Reshaping a helical minibinder against a Porphyromonas polyketide cyclase

The target was a polyketide cyclase from Porphyromonas, or possibly one domain of it. Its binding site combined hydrophobic side chains from strands, helices and loops with several charged residues.

Target sequence: MQVINSRPFTIKKDIDTVFDLAGEPESARHFLSKVGDKPMFKDVSVADDAISAKLPLVGDITLRRHRMEKPSLVSYKAEGAPVPVELVLNFQPEGDNTQAQVSLEVEAPSFVAGMVKTKIQPLLDKMADSLEHLDVDRFLGKK

The binder was a 66-residue miniprotein that initially made most of its contacts through helix 2.

Starting sequence: DVEKLIKEFEKEYEKAFKEVEKEEKKAGKGASRKTRRVFRIAKFLIKLMHLMGLIIVLIDEFIESN

Computed backbone of the complex, before any changes:
Amino acid sequence: MQVINSRPFTIKKDIDTVFDLAGEPESARHFLSKVGDKPMFKDVSVADDAISAKLPLVGDITLRRHRMEKPSLVSYKAEGAPVPVELVLNFQPEGDNTQAQVSLEVEAPSFVAGMVKTKIQPLLDKMADSLEHLDVDRFLGKK
Amino acid sequence: DVEKLIKEFEKEYEKAFKEVEKEEKKAGKGASRKTRRVFRIAKFLIKLMHLMGLIIVLIDEFIESN
Repeated sequence: MQVINSRPFTIKKDIDTVFDLAGEPESARHFLSKVGDKPMFKDVSVADDAISAKLPLVGDITLRRHRMEKPSLVSYKAEGAPVPVELVLNFQPEGDNTQAQVSLEVEAPSFVAGMVKTKIQPLLDKMADSLEHLDVDRFLGKK
Repeated sequence: DVEKLIKEFEKEYEKAFKEVEKEEKKAGKGASRKTRRVFRIAKFLIKLMHLMGLIIVLIDEFIESN
């Protein structure tokens, strides 16, 4: 089992709202309709509990919601993976805000572990950077 | 140049996938079951990284548009 963690980051919103948003990928549907004409996003879709993409040359992939432990944990499992692969979002309260961390859990053999860590770590940290700057109220349409 | 950056990411993952397929073909007929499983895992992980990159760019596009 390999576990790769993003740096911890802060989301400027209460933990209950963050948890509910993280567990509802359909919340992104209206934004996807705005950018869906761009070539790279045209085959990206969301459902009540999943995000999917049809990727050129590499094929289809779905991340489906798996674990929900309110308010601290939401996870998404990669469907059709040859080993268990799970993207995990952990939350804890930080005053009126939320401290978060994104992690990937992969049961990869040891000789691919270096590739997994070297390539995945920067992506998780970049996801943290992006999520830290996301205005949750604007994303939800409340502003 | 967000569109240019997106195309460069897409190209990078496709190249990595093709490189794994090339190594898989070299191992071919003599490959053990464990070796074949490694190639399947590597190809899936590249696919996952591609999706993660799309999610990141989607979030960044939202931030920049709003």

All structures and binding effects described here were computational predictions, not laboratory measurements. Each design was made from, and compared with, the best sequence so far, called the parent sequence.

1. I59V and F62Y altered the end of binder helix 2, where I59 lay against target S130 and L131, and F62 against target F31, L134, R138 and F139. Predicted binding was about the same, and the parent sequence stayed. Valine retained S130, while tyrosine traded R138 for K34. Both mutations were conservative, which probably preserved enough packing.

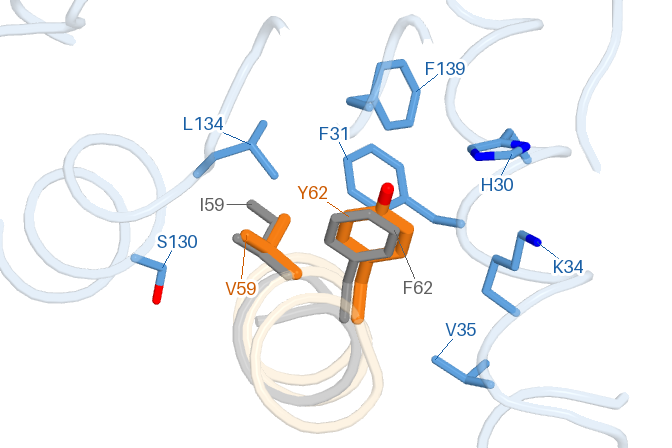
F62Y and I59V, with old side chains in gray, new ones in orange, and target residues including F31, S130 and F139 in blue. These views use one predicted model apiece and draw its polar contacts as dashes; the discussion ignores those that don't recur across predictions.

2. E14Q replaced a helix 1 glutamate touching target L57, and K47R a helix 2 lysine that contacted target V58, G59 and I61 and hydrogen-bonded to the D60 backbone. The modelled interface improved, and both mutations were carried forward. R47 bonded to the backbone of target V58, while Q14 only grazed L57. Arginine's broad hydrogen-bonding group may have suited this backbone, although neither mutation was tested alone.

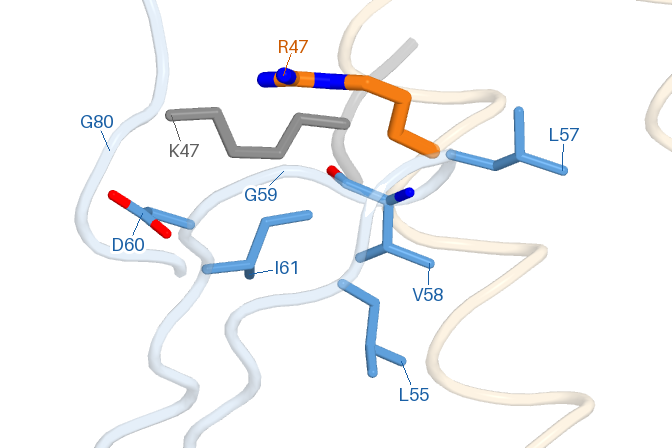
K47R beside target V58, G59, D60 and I61.

3. L58I changed a helix 2 leucine resting on target F31, L32 and F41, and S65D a tail serine whose backbone bonded to target K142. Predicted binding hardly moved, so neither was kept. I58 lost L32 and D65 had no lasting contact, but new backbone bonds from binder E61 and F62 may have compensated.

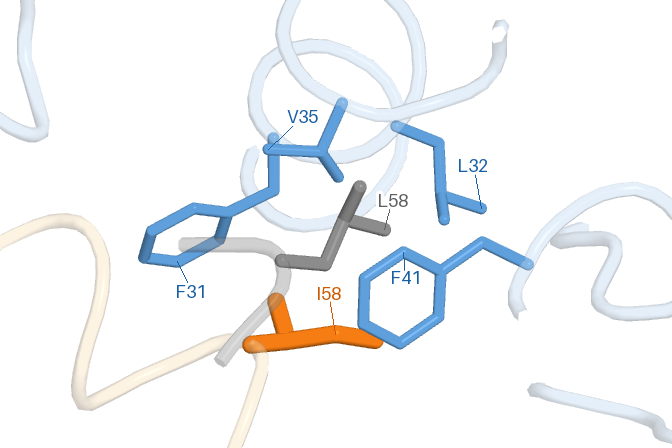
L58I with target F31, L32, V35 and F41.

4. R40Y exchanged the helix 2 arginine lying against target P82. This design was predicted to bind better and became the parent sequence. Y40 still met P82, plausibly because aromatic rings stack well on proline. The binder also shifted, bringing its E12 to target P122 and its E19 to K119, so the benefit may have extended beyond the mutated position.

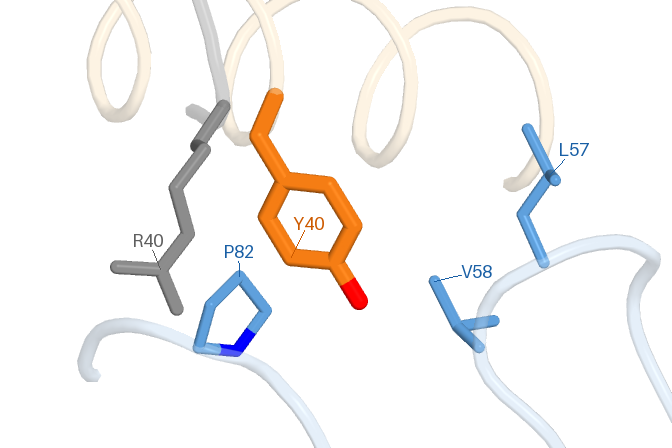
R40Y near target L57, V58 and P82.

5. E8V, L58K and I63Q came together. In helix 1, E8 had formed a salt bridge with target K126; in helix 2, L58 had touched target K38 and F41, and I63 had touched F31, L134, R138 and F139. The modelled interface deteriorated sharply, and the design was dropped. V8 could not form the salt bridge, K58 met only F31, and Q63 contacted D135 and R138 but lost its hydrophobic partners. Any of these losses could have contributed.

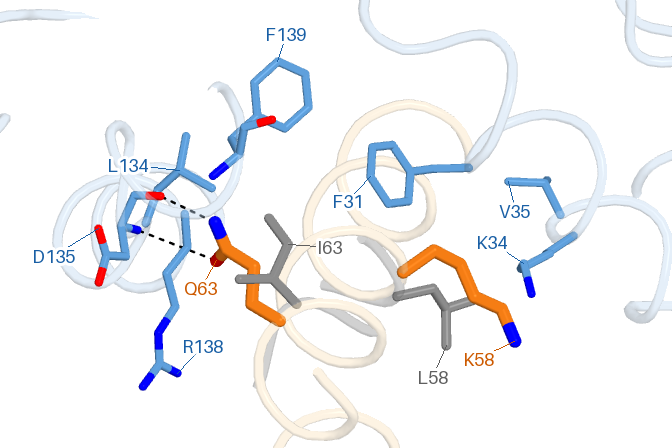
I63Q and L58K among target F31, L134, D135, R138 and F139.

6. F9W enlarged a helix 1 ring lying on target K126, while D60T removed a helix 2 aspartate that hydrogen-bonded to target H133 and touched L134. Binding was predicted to be far worse, leaving the parent sequence in place. W9 additionally reached L123 and M127, but T60 lost the hydrogen bond and binder L5 and E12 lost contacts. The bulkier ring may have unsettled helix 1, though its effect could not be separated from that of D60T.

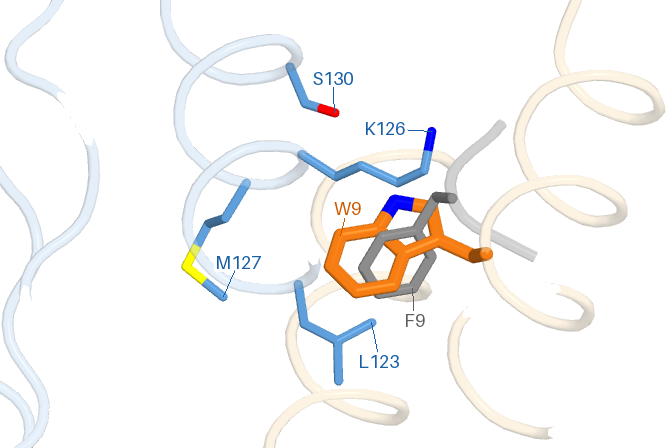
F9W with target L123, K126, M127 and S130.

7. R37L, V57T and I59V all lay in helix 2. R37 had bonded to the backbone of target P82, V57 had brushed S130, and I59 had rested on F31 and F139. The modelled interface improved, and all three entered the parent sequence. L37 only skimmed target F111, T57 met F41, and V59 sat against L134 and F139. Binder V2, L5 and F9 also gained contacts, suggesting that the combination let helix 1 settle more favorably.

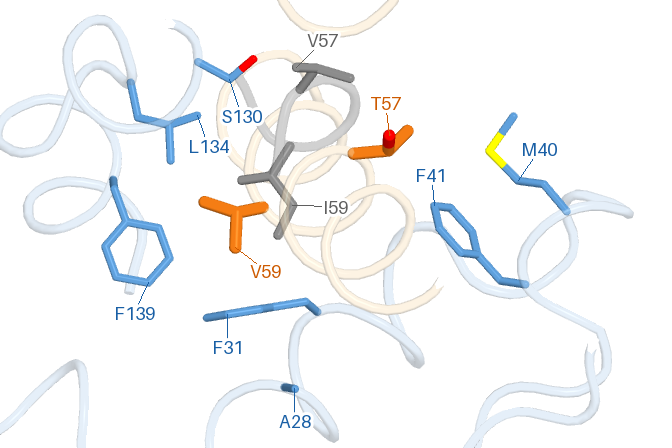
I59V and V57T near target F31, F41, L134 and F139.

8. E23K reversed a helix 1 charge paired with target K119, and I56T replaced a helix 2 isoleucine nestled against target S130, L131 and L134. The design was predicted to bind much worse and was discarded. K23 had no stable partner, and the binder shifted, placing T56 by K126 and M127. Charge repulsion and reduced hydrophobic packing were both plausible causes.

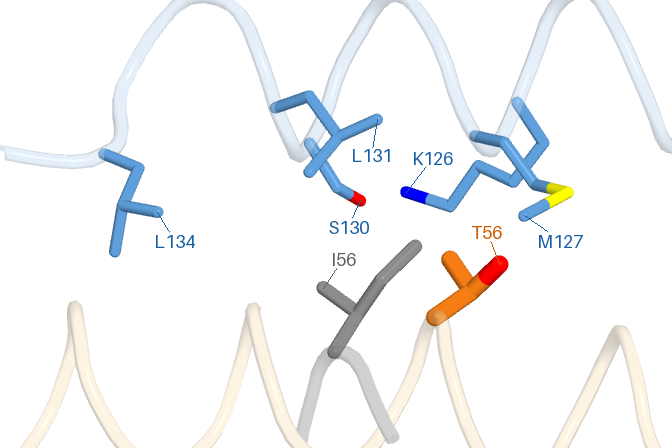
I56T with target K126, M127, S130, L131 and L134.

9. K11R changed a helix 1 residue without steady target contact, while Y40R and L51F changed helix 2 residues touching target P82, and I61 and L63, respectively. Predicted binding stayed level, and the parent sequence was retained. F51 added target I51, S52 and A53, whereas R40 scarcely reached P82. Extra packing by the ring may have offset the reversal of design 4.

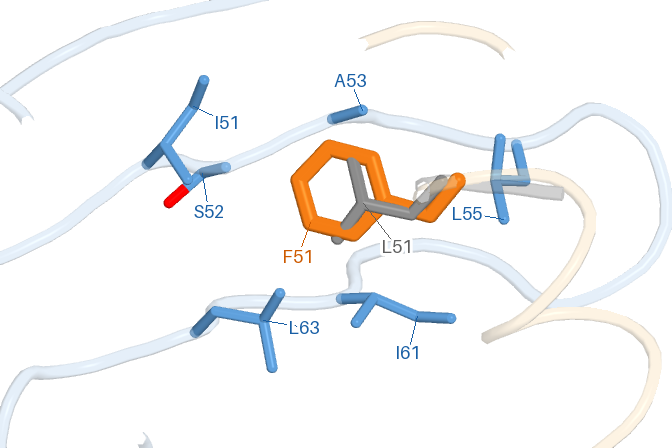
L51F against target I51, S52, A53, I61 and L63.

10. F44L and F62Y altered two rings in helix 2. F44 had contacted target I61, A78, G80, A81 and P82, and F62 had contacted H30, F31, K34, F139, K142 and K143. The modelled interface deteriorated, so the pair was set aside. L44 touched only V58 and A81, and Y62 only F31 and K34. Leucine probably could not replace the ring's broad face, though tyrosine may also have fitted less well than in design 1.

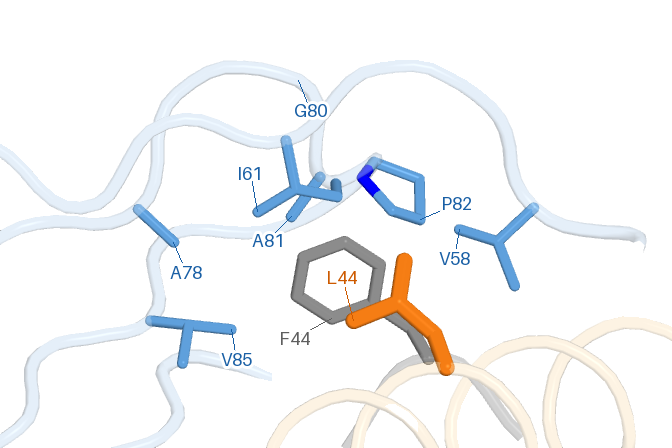
F44L beside target V58, I61, A78, A81 and P82.

11. I41T joined the same F44L and F62Y pair, replacing a helix 2 isoleucine that touched target V83 and V112. Predicted binding fell far below that of the parent sequence, and nothing was kept. The binder moved, leaving T41 on target P82 and V83, L44 on I61, and Y62 on K34. Only I41T distinguished this from design 10, suggesting that a smaller, polar residue suited this hydrophobic spot poorly, at least in this combination.

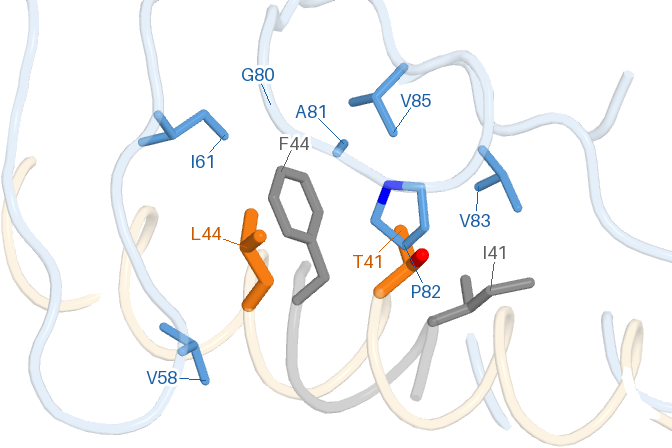
F44L and I41T with target I61, P82, V83 and V85.

12. L45I changed a helix 2 leucine surrounded by target V85, V106, V116 and I120, and F62N removed the ring beside target F31 and F139. A large deterioration of the modelled interface ruled the design out. I45 kept only I120, and N62 only F31. Isoleucine branches nearer the backbone and asparagine is small and polar, so both probably filled their spaces less well.

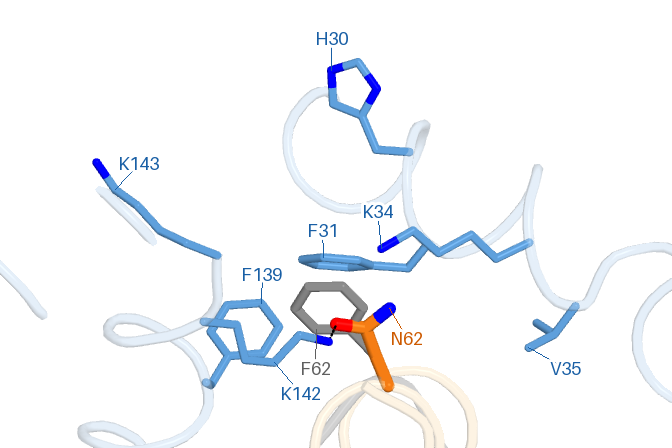
F62N among target H30, F31, K34, F139 and K142.

13. R47V and D60Y followed in helix 2. R47 had bonded to the backbone of target P56 and touched V58, while D60 by now only grazed L134. This pair was predicted to bind far worse and was not retained. V47 touched L55 and V58, but its side chain could not donate a hydrogen bond. Y60 bonded to the S130 and L134 backbones, yet binder V2 and L5 lost contacts there, possibly through crowding.

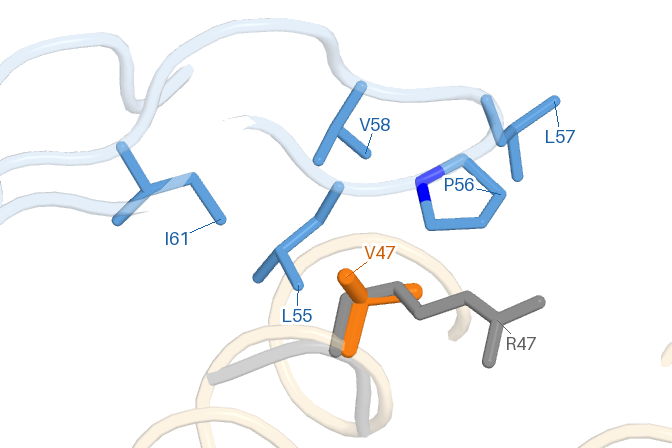
R47V near target L55, P56 and V58.

14. I6F in helix 1 accompanied I41T and F62Y. I6 had lightly touched target S130, I41 had met V83 and V112, and F62 had occupied the patch around F31 and F139. The modelled interface deteriorated greatly, and the parent sequence stood. F6 found no steady partner, T41 exchanged V83 for V116, and Y62 bonded to the K142 backbone but lost K34 and K143. Polarity at binder position 41 was again a possible cause, as were contacts lost from helix 1.

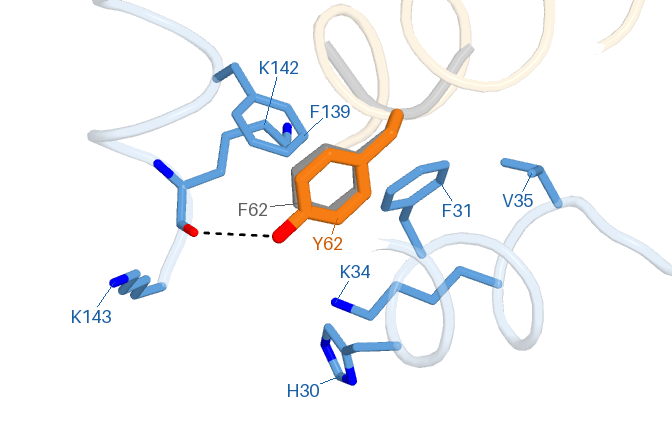
F62Y with target H30, F31, F139 and K142.

15. L45V, I56R and F62Q replaced helix 2 residues seated around target V85 and V106, L131 and L134, and F31 and F139, respectively. Much worse binding was predicted, and none was adopted. V45 made only glancing contacts, Q62 kept just F31 and F139, and R56 moved to K126 and M127 as the binder shifted. The similar movement in design 8 suggested that binder I56 helped hold the helix in place.

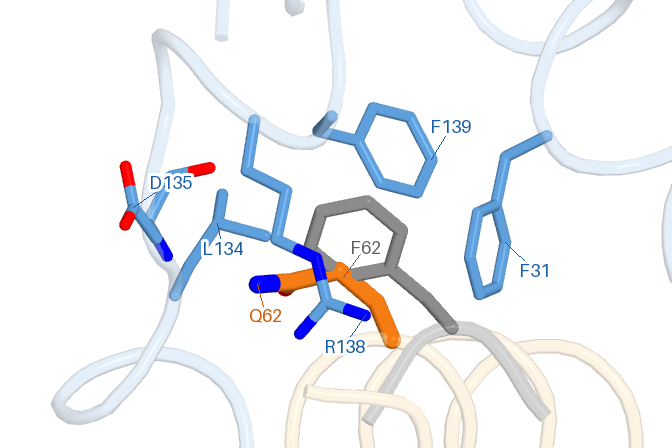
F62Q near target F31, L134 and F139, with the old binder laid onto the new pose.

16. I55Y enlarged a helix 2 residue that touched target I51. Predicted binding was essentially unchanged, and the mutation was not kept. Y55 retained I51 and reached target A28, so there appeared to be room for a ring but little reward for it.

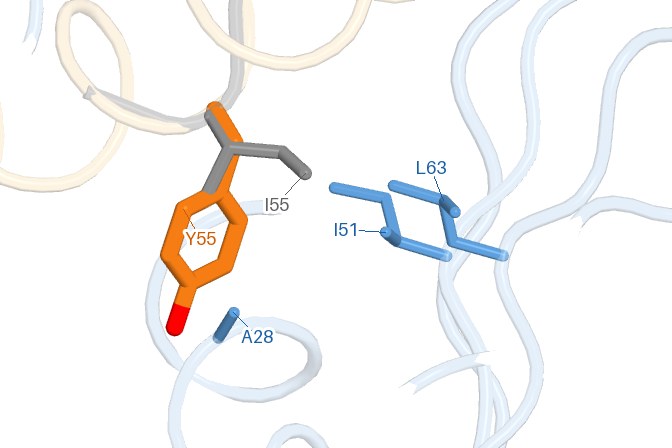
I55Y beside target A28, I51 and L63.

The best overall was design 7, carrying E14Q, R37L, R40Y, K47R, V57T and I59V. It was predicted to bind far better than the starting sequence, with a confidently modelled interface.

Final sequence: DVEKLIKEFEKEYQKAFKEVEKEEKKAGKGASRKTRLVFYIAKFLIRLMHLMGLIITLVDEFIESN

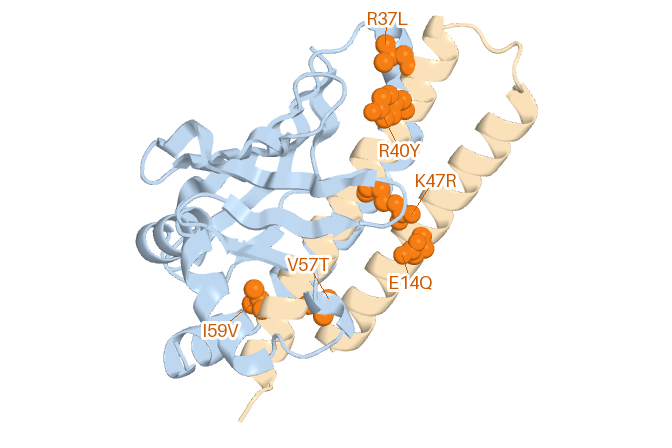
The final complex, with the target in pale blue, the binder in pale orange and side chains that differ from the start as orange spheres.

The predictions favored a continuous hydrophobic face on binder helix 2: isoleucine at 41 against target V83 and V112, phenylalanine at 44 beside the P82 loop, leucine at 45 among the target's valines, isoleucine at 56 against L131 and L134, and phenylalanine at 62 by F31 and F139. Most of this evidence came from combined mutations. Binder L48, M49 and M52 completed the face but were never varied, while positions 51 and 55 accepted aromatic rings without clear gain.

Around that face, the favored binder placed tyrosine at 40 against target P82, a long hydrogen-bond donor at 47 near the P56–V58 backbone, and glutamates at 8, 19 and 23 opposite target K126 and K119. The predictions disfavored combinations that shrank the hydrophobic anchors or made them polar, removed the acids at binder positions 8 or 23, or added bulky rings at 6, 9 or 60, even when new contacts appeared.